A binder at this site on a Mur ligase family protein from the Chryseobacterium group faces a mixed chemical problem. Strands offer backbone hydrogen bonds, nonpolar side chains lie between those strands and neighbouring helices, and charged residues nearby are costly to strip of water without a partner.

Target sequence: MKYTTQELAFFTNSELIGYPKMIVKNLAFDSRSIYSSKNTAFIAINSSKNSGEKYIESAIEKGIEVIIAEKKTSDNPQITWIIVKNSLQFLRQLAKYHLENSYIKSIGITGSNGKTILKEWLYQSLWNEYQTVKSPKSFNSQIGLPLSLLQINAKHELGIFEVGISKPNEMELQEEIFHPNIGVLTYIGST

Starting minibinder: MSDGRIIINLPNDNGNSMNDEFLKALSDALVEVLREAKASGGELSDEDFARAVLTRAKAALENAEIKPLPGENKEDLEEVRDDILDQIDDYLDR

Predicted structure:
């Protein structure tokens, strides 16, 4: 991905506080996994078990200058904020938009415990012949799938993505943002 | 199934050996069709791509020897294979 802070805010009619022309090439949702702050925005995602906002100061300490959050938590003038209604929905819609504007052949793999192995086998068979992007590790959740899709850039020809279904109606949620060209769906029959 | 997409509903996602055999056949078909497309410099529509993949996967699945694992029986695996083949045929006949 490659977007300005203004483009990210405009995409959802969100409030931009700070610099409009900063370049974002990567999103981090876990401040412990930030290895480089260059062109990286931190997204504070809240769940029933965890408030992503409590990690914003740690992300800033690691050099993050762009924050996507549901509320502004600091007056630091060096930080650019994108204030969104719902951080998870912002992430998912951004991934949908990014995929829709990409010219990539996509393979989606869902179902049994063999998803990661099948993805890695396809990647190892094809990466020398196609500019290929794949889901990192087992990134297949409501957060993991969007982050995987946002790895797509203009050089990529083939994408191999895991799609996780661990809850009722999760297939419908994943289908809202991802319609692969080639999908392998392993479903528990009529149950 | 949607146009140009391969959607096969496997009856047991805990990996009965016929589901695994189909996933192997599908994976091998995907690799082969992608390699052929790259070598020819041609680009298939999603529909033609899906047809090429499913045609190969069908042939591989039809020719596979059914070897039940412990706790499986051959007749049950043949029923799973026939269901998968019927789904493939439904797509290819459209």
């Amino acid at each position: 991905m490659k977007y300005t802070t203004q483009e990210l805010a405009f995409f959802t009619n969100s409030e931009l506080i700070g610099y409009p022309k900063m370049i974002v090439k990567n999103l981090a949702f876990d401040s412990r996994s930030i290895y480089s702050s260059k062109n990286t925005a931190f997204i504070a995602i809240n769940s029933s078990k965890n408030s992503g906002e409590k990690y914003i100061e740690s992300a800033i300490e690691k050099g993050i200058e762009v924050i996507i959050a549901e509320k502004k938590t600091s007056d630091n003038p060096q930080i650019t904020w994108i204030i969104v209604k719902n951080s998870l929905q912002f992430l998912r819609q951004l991934a949908k938009y990014h995929l829709e504007n990409s010219y990539i052949k996509s393979i989606g793999i869902t179902g049994s415990n063999g998803k990661t192995i099948l993805k890695e086998w396809l990647y190892q068979s094809l990466w020398n012949e196609y500019q290929t992007v794949k889901s990192p590790k087992s990134f297949n959740s409501q957060i993991g799938l969007p982050l995987s899709l946002l790895q797509i850039n203009a050089k990529h020809e083939l994408g191999i993505f895991e799609v996780g279904i661990s809850k009722p109606n999760e297939m419908e949620l994943q289908e809202e943002i991802f319609h692969p060209n080639i999908g392998v769906l392993t479903y528990i029959g009529s149950t | 199934m949607s146009d140009g997409r391969i959607i096969i509903n496997l009856p047991n996602d805990n990996g009965n050996s016929m589901n695994d055999e189909f996933l192997k056949a599908l994976s091998d078909a995907l690799v082969e069709v992608l390699r052929e497309a790259k070598a020819s410099g041609g680009e298939l529509s999603d529909e033609d791509f899906a047809r090429a993949v499913l045609t190969r996967a069908k042939a591989a699945l039809e020719n596979a020897e059914i070897k039940p694992l412990p706790g499986e029986n051959k007749e049950d695996l043949e029923e799973v294979r026939d269901d998968i083949l019927d789904q493939i045929d439904d797509y290819l006949d459209r």

All structures and binding outcomes here were predicted by computer, and none was measured.

The binder had 94 residues, so every residue numbered above 100 below is the target's. At the start, the binder's first strand lay along target L185 and T186, its first helix reached from V184 across L122 and L126 to Y130, and its second helix met N181 and I182. Each variant was made from the best design so far, called the parent, and compared with it.

## Variant 1: L34F

The L34F variant's predicted affinity increased. In the first helix, leucine had touched target K105, L126 and Y130. The larger ring kept these and reached I107 and L158, probably filling the nonpolar patch better in this pose. Binder G4 also gained a backbone hydrogen bond with G183. The swap was kept.

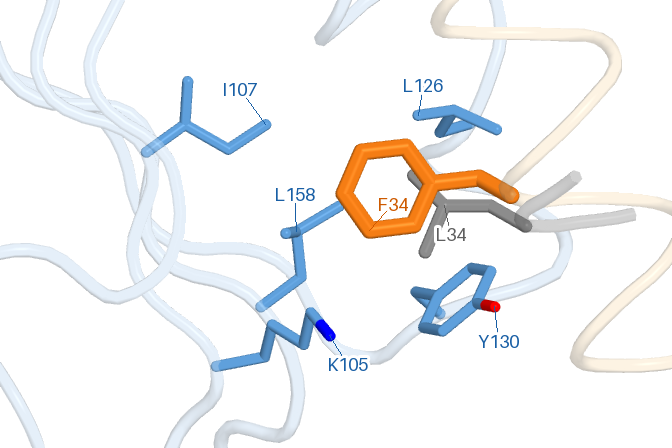
L34F beside target K105, I107, L126, Y130 and L158, with the old side chain gray, the new one orange and target residues blue. Each close-up shows one of several predicted models, with close polar atoms joined by dashes; the text goes by what most predictions agree on, which may be fewer bonds.

## Variant 2: D3A+I6V+E75D

D3A+I6V+E75D was predicted to hurt binding. The pose shifted, and the backbone bonds of strand position 6 moved from target G183 and L185 to N181 and G183. Binder R5 lost its salt bridge to E175. Positions 3 and 75 had no lasting contact before or after, but no single swap could be blamed. The parent stayed.

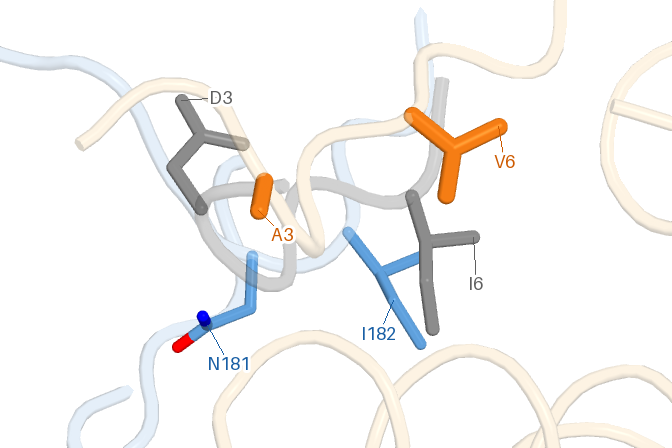
I6V and D3A with target N181 and I182, the old binder laid onto the new pose.

## Variant 3: I6N+P11I+S27A

I6N+P11I+S27A made about no difference to modelled complex formation. On the strand, N6 kept the backbone bond with target G183 but lost that with L185, while I11 reached T191. In the helix, A27 still touched W121 without serine's hydrogen bond. Gains and losses may have cancelled, and the swaps were dropped.

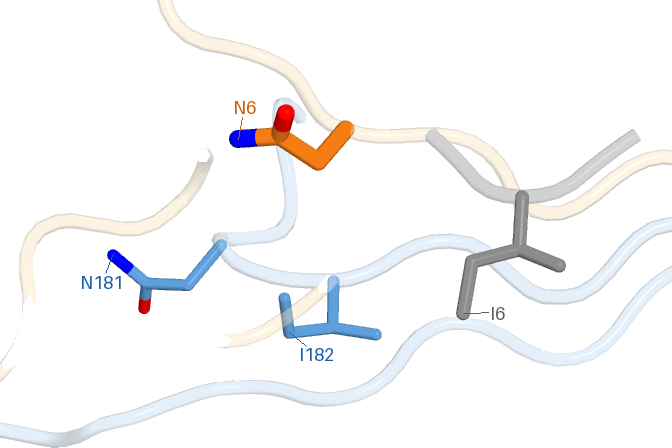
I6N with target N181 and I182, the old binder laid onto the new pose.

## Variant 4: R5H+L23D

With R5H+L23D applied, binding was expected to strengthen. Loop residue 5 traded its salt bridge with target E175 for packing against P180 and G183 and a hydrogen bond to the P180 backbone. Helix residue 23 lost its contact with T186. A closer fit of the compact histidine was a plausible cause, though it was not tested alone. Both swaps were kept.

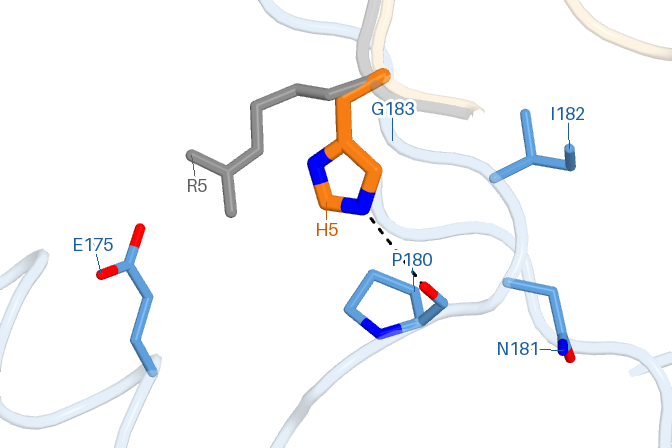
R5H with target E175, P180, N181, I182 and G183.

## Variant 5: I6V+L30I+A50V

Under I6V+L30I+A50V, predicted affinity went up. The pose shifted, with V6 pairing with the backbone of target N181 and G183 and resting against I182. Helix residue 30 moved from L118 and V184 to I107 and L122. In the second helix, V50 reached N181 and I182, where alanine had made no lasting contact.

I6V had shown the same pairing in variant 2, which lost ground, so its value probably depended on the surrounding residues. All three swaps were carried forward.

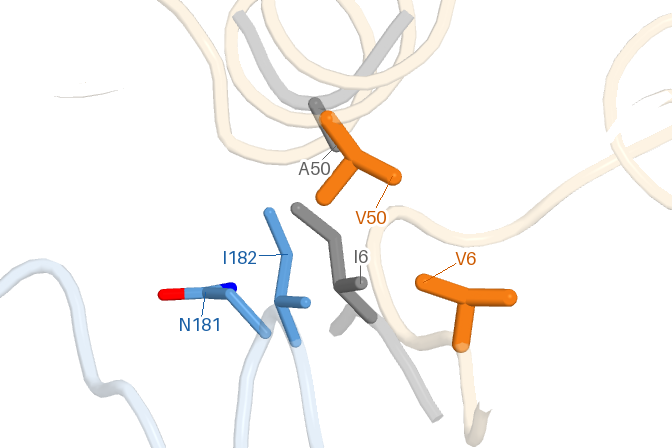
I6V and A50V with target N181 and I182, the old binder laid onto the new pose.

## Variant 6: M1L

The computed interface for M1L was far worse than the parent's. The terminal methionine had no stable contact, and leucine only grazed target E175. The pose shifted, and binder G4 and H5 lost hydrogen bonds to N181 and H179. Residue 1's own contacts did not explain so large a loss. The swap was discarded.

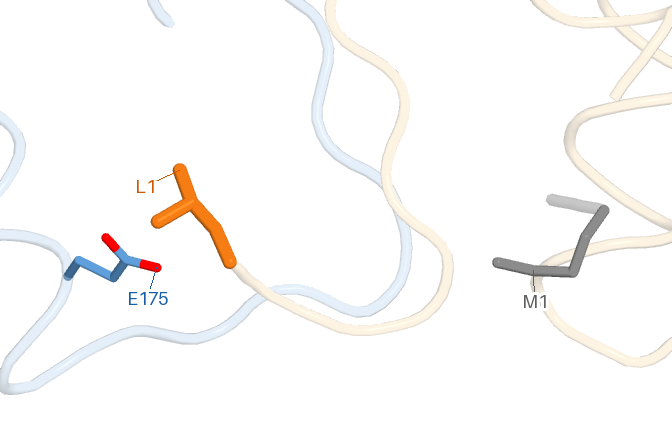
M1L with target E175, the old binder laid onto the new pose.

## Variant 7: D13Y+S27I

The D13Y+S27I variant's predicted affinity decreased sharply. Loop residue 13 lost its faint contact with target G114 and T186, while I27 packed against L118, W121 and L122, which serine had only brushed. The added bulk may have displaced the binder, since the pose moved and G4 and V6 lost their bonds to N181. The parent stayed.

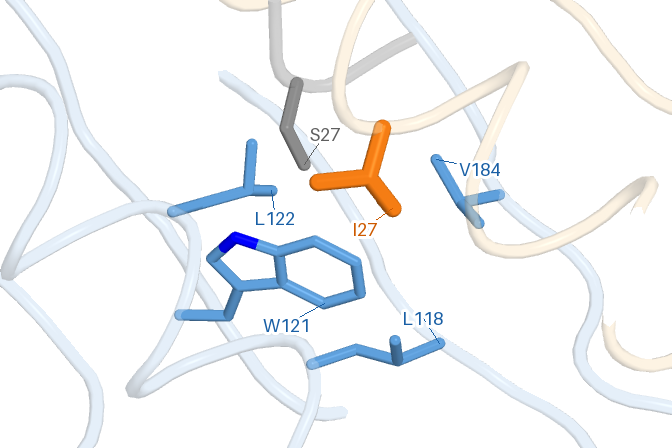
S27I with target L118, W121, L122 and V184.

## Variant 8: L10K+L26V+F34Q

L10K+L26V+F34Q was predicted to hurt binding badly. In the parent, L10 had covered target V184, L26 had met I182, and F34 had lain against K105, Y130, E157 and L158. No reliable pose emerged for the variant. Making two hydrophobic residues polar and shortening a third probably removed too much packing. None was kept.

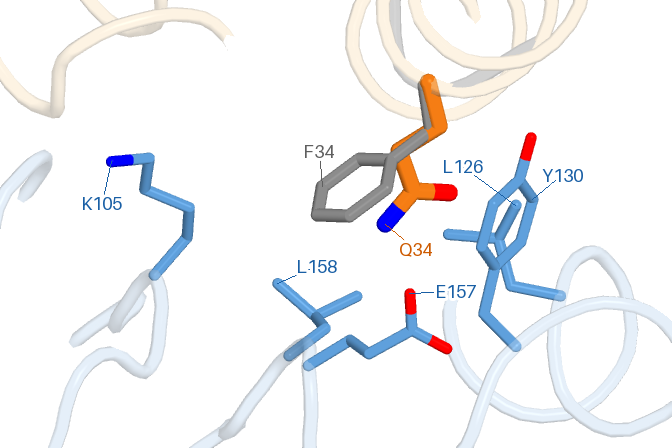
F34Q with target K105, L126, Y130, E157 and L158, the variant laid onto the parent's pose.

## Variant 9: N9K+F34L+D82E

N9K+F34L+D82E brought a gain in modelled complex formation. On the strand, K9 kept asparagine's contact with target Y187, and its longer, charged chain added packing against M171 and a salt bridge to E175. The restored L34 touched L126, Y130 and L158, giving up K105 and E157. Residue 82 stayed out of contact.

Lysine seemed the likeliest contributor, since leucine had earlier trailed phenylalanine at 34, although in a different pose. All three swaps were kept.

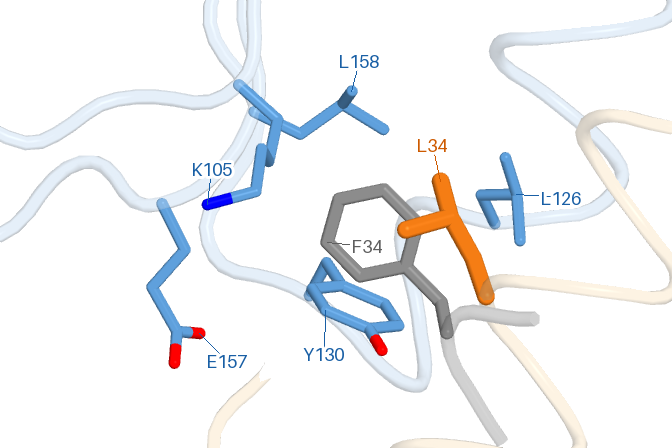
F34L with target K105, L126, Y130, E157 and L158.

## Variant 10: L10W+K38E+L44K

With L10W+K38E+L44K applied, binding was expected to weaken greatly. The variant could not be placed with confidence. Tryptophan may have crowded target V184, glutamate reversed the charge that had paired with E157, and K44 put a positive charge where the binder's loop had bonded to K105. The parent stayed.

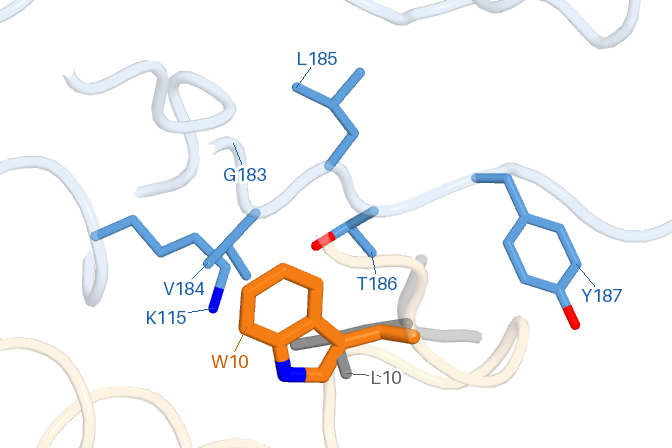
L10W with target K115 and G183 through Y187, the variant laid onto the parent's pose.

## Variant 11: H5K+L10A+I30Y

Under H5K+L10A+I30Y, predicted affinity went down steeply. K5 kept target H179 but lost P180 and N181, and A10 retained its backbone bonds but no longer covered V184. Y30 still met I107 and L122, adding L126 and a hydrogen bond to the K105 backbone. Either the lost packing or the bulky ring could have been responsible. The swaps were dropped.

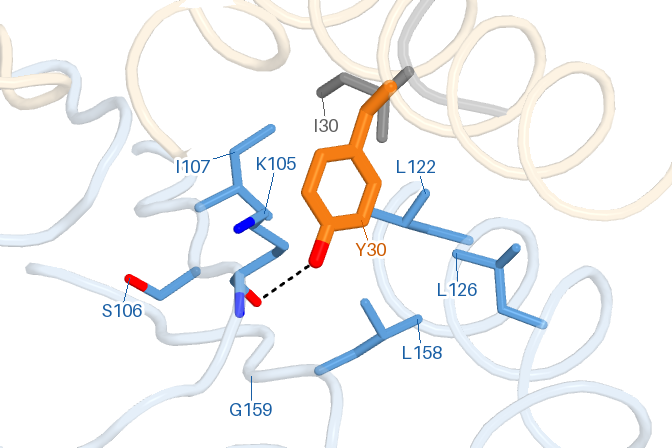
I30Y with target K105, I107, L122, L126 and L158.

## Variant 12: V6N+D13N

The computed interface for V6N+D13N was far worse than the parent's. V6 had bonded to target N181 and G183 and packed against I182, whereas N6 only skimmed them. Residue 13 left T186 and grazed I188. Asparagine suits strands less well than valine, but it was tolerated in variant 3, so any penalty probably depended on the newer pose, and D13N may have contributed. Neither was kept.

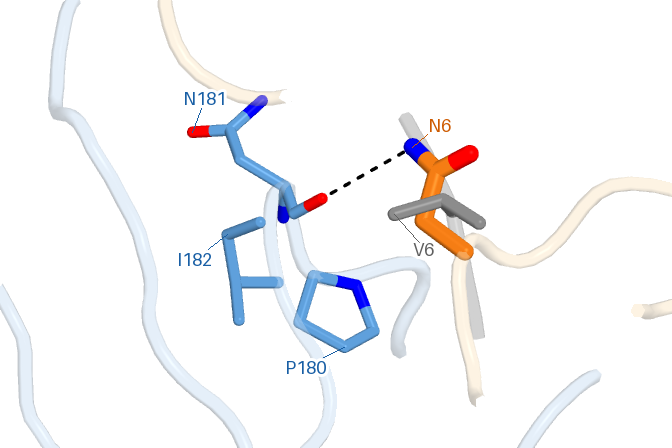
V6N with target P180, N181 and I182.

## Variant 13: D23L+R35E

The D23L+R35E variant's predicted affinity decreased. In this parent, D23 formed a salt bridge with target K115, which leucine exchanged for packing against G114 and V184. R35 had paired with E129 and bonded to the S125 backbone, while E35 held no lasting contact, plausibly through charge repulsion. The first helix thus lost charge pairing at both positions. The parent stayed.

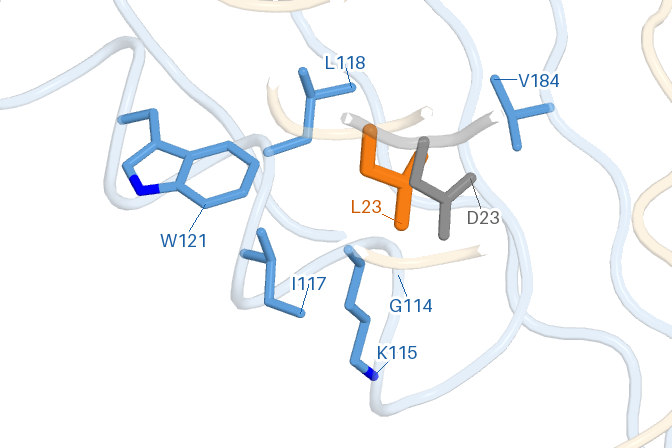
D23L with target G114, K115, L118 and V184.

## Variant 14: K38Y+D46N

K38Y+D46N was predicted to hurt binding severely, and no dependable pose was found. Binder K38 had formed a salt bridge with target E157, and D46 in the second helix had formed one with K105. Both swaps removed a charge, suggesting that one or both pairs helped position the helices. They were discarded.

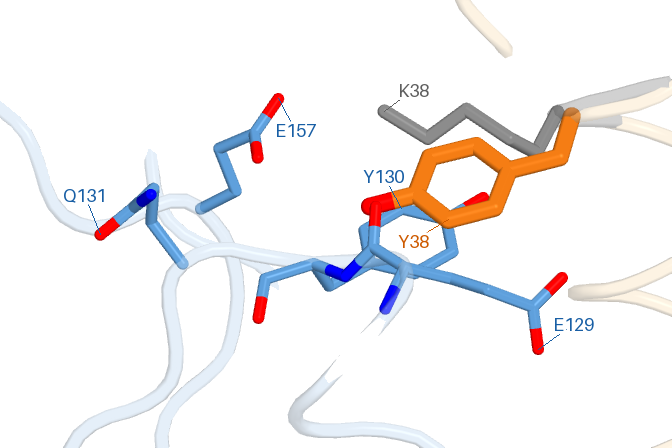
K38Y with target E129, Y130, Q131 and E157, the variant laid onto the parent's pose.

## Variant 15: L34I+L44Q

L34I+L44Q brought a large loss in modelled complex formation. I34 still touched target Y130 and L158 but lost L126 and its backbone's hydrogen bond to Y130. Q44 kept the loop's bond to K105. Isoleucine branches close to the backbone and may have fitted this helix poorly, though its effect was not isolated. The parent stayed.

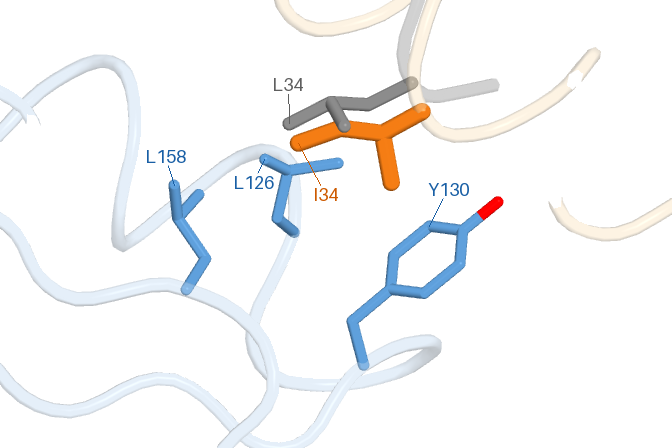
L34I with target L126, Y130 and L158.

## Variant 16: K38L+D46I+F49L

With K38L+D46I+F49L applied, binding was expected to weaken greatly, and the pose was uncertain. The charges removed in variant 14 were again absent, as was the F49 ring that had covered target K105, I107, N181 and I182. Nonpolar replacements apparently could not make up for them. None was kept.

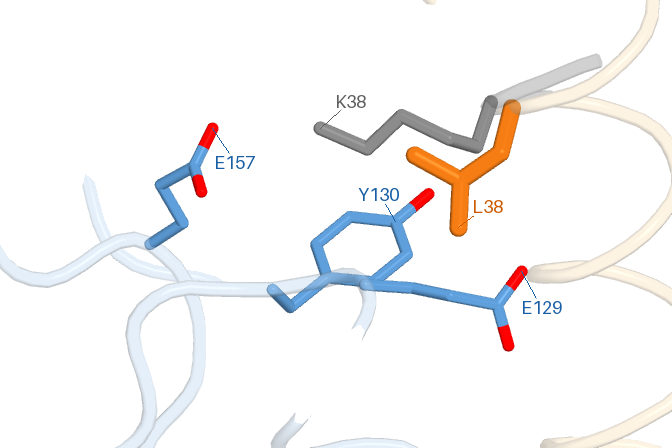
K38L with target E129, Y130 and E157, the variant laid onto the parent's pose.

## Variant 17: N12S

The computed interface for N12S was about equal to the parent's. Loop residue N12 had only brushed target T186 and Y187. Serine gained a backbone hydrogen bond with Y187, perhaps worth little where water could supply the same bond. The swap was not adopted.

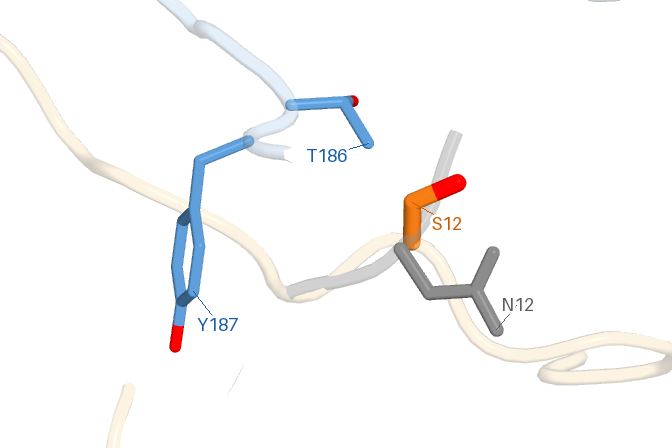
N12S with target T186 and Y187.

## What the target wants

The best design was variant 9, predicted to bind far better than the start and with a confidently modelled interface. It carried R5H+I6V+N9K+L23D+L30I+A50V+D82E, with position 34 back at leucine.

Final sequence: MSDGHVIIKLPNDNGNSMNDEFDKALSDAIVEVLREAKASGGELSDEDFVRAVLTRAKAALENAEIKPLPGENKEDLEEVREDILDQIDDYLDR

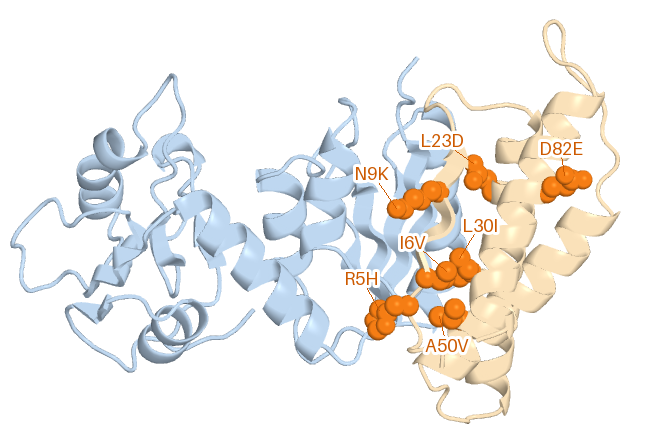
The final complex, with the target pale blue, the binder pale orange and side chains that differ from the start as orange spheres.

The predictions favored a binder strand paired through positions 6, 8 and 10 with the target backbone from N181 to Y187. The best arrangement had histidine at 5 against P180, valine at 6 against I182, lysine at 9 reaching E175, and leucine at 10 over V184.

In the binder's helices, they favored fitted nonpolar side chains: I30 against target I107 and L122, leucine or phenylalanine at 34 against Y130 and L158, and F49 and V50 over I182. Around these they favored complementary charges, pairing binder D23, R35, K38 and D46 with target K115, E129, E157 and K105, respectively.

They disfavored removing or reversing those charges, replacing L10, placing glutamine or isoleucine at 34, and adding bulk at 27 or 30. These warnings all came from combined swaps, so each remained tentative, whereas M1L was costly on its own. Extra local contacts often came with weaker predicted binding when strand pairing or salt bridges were lost elsewhere.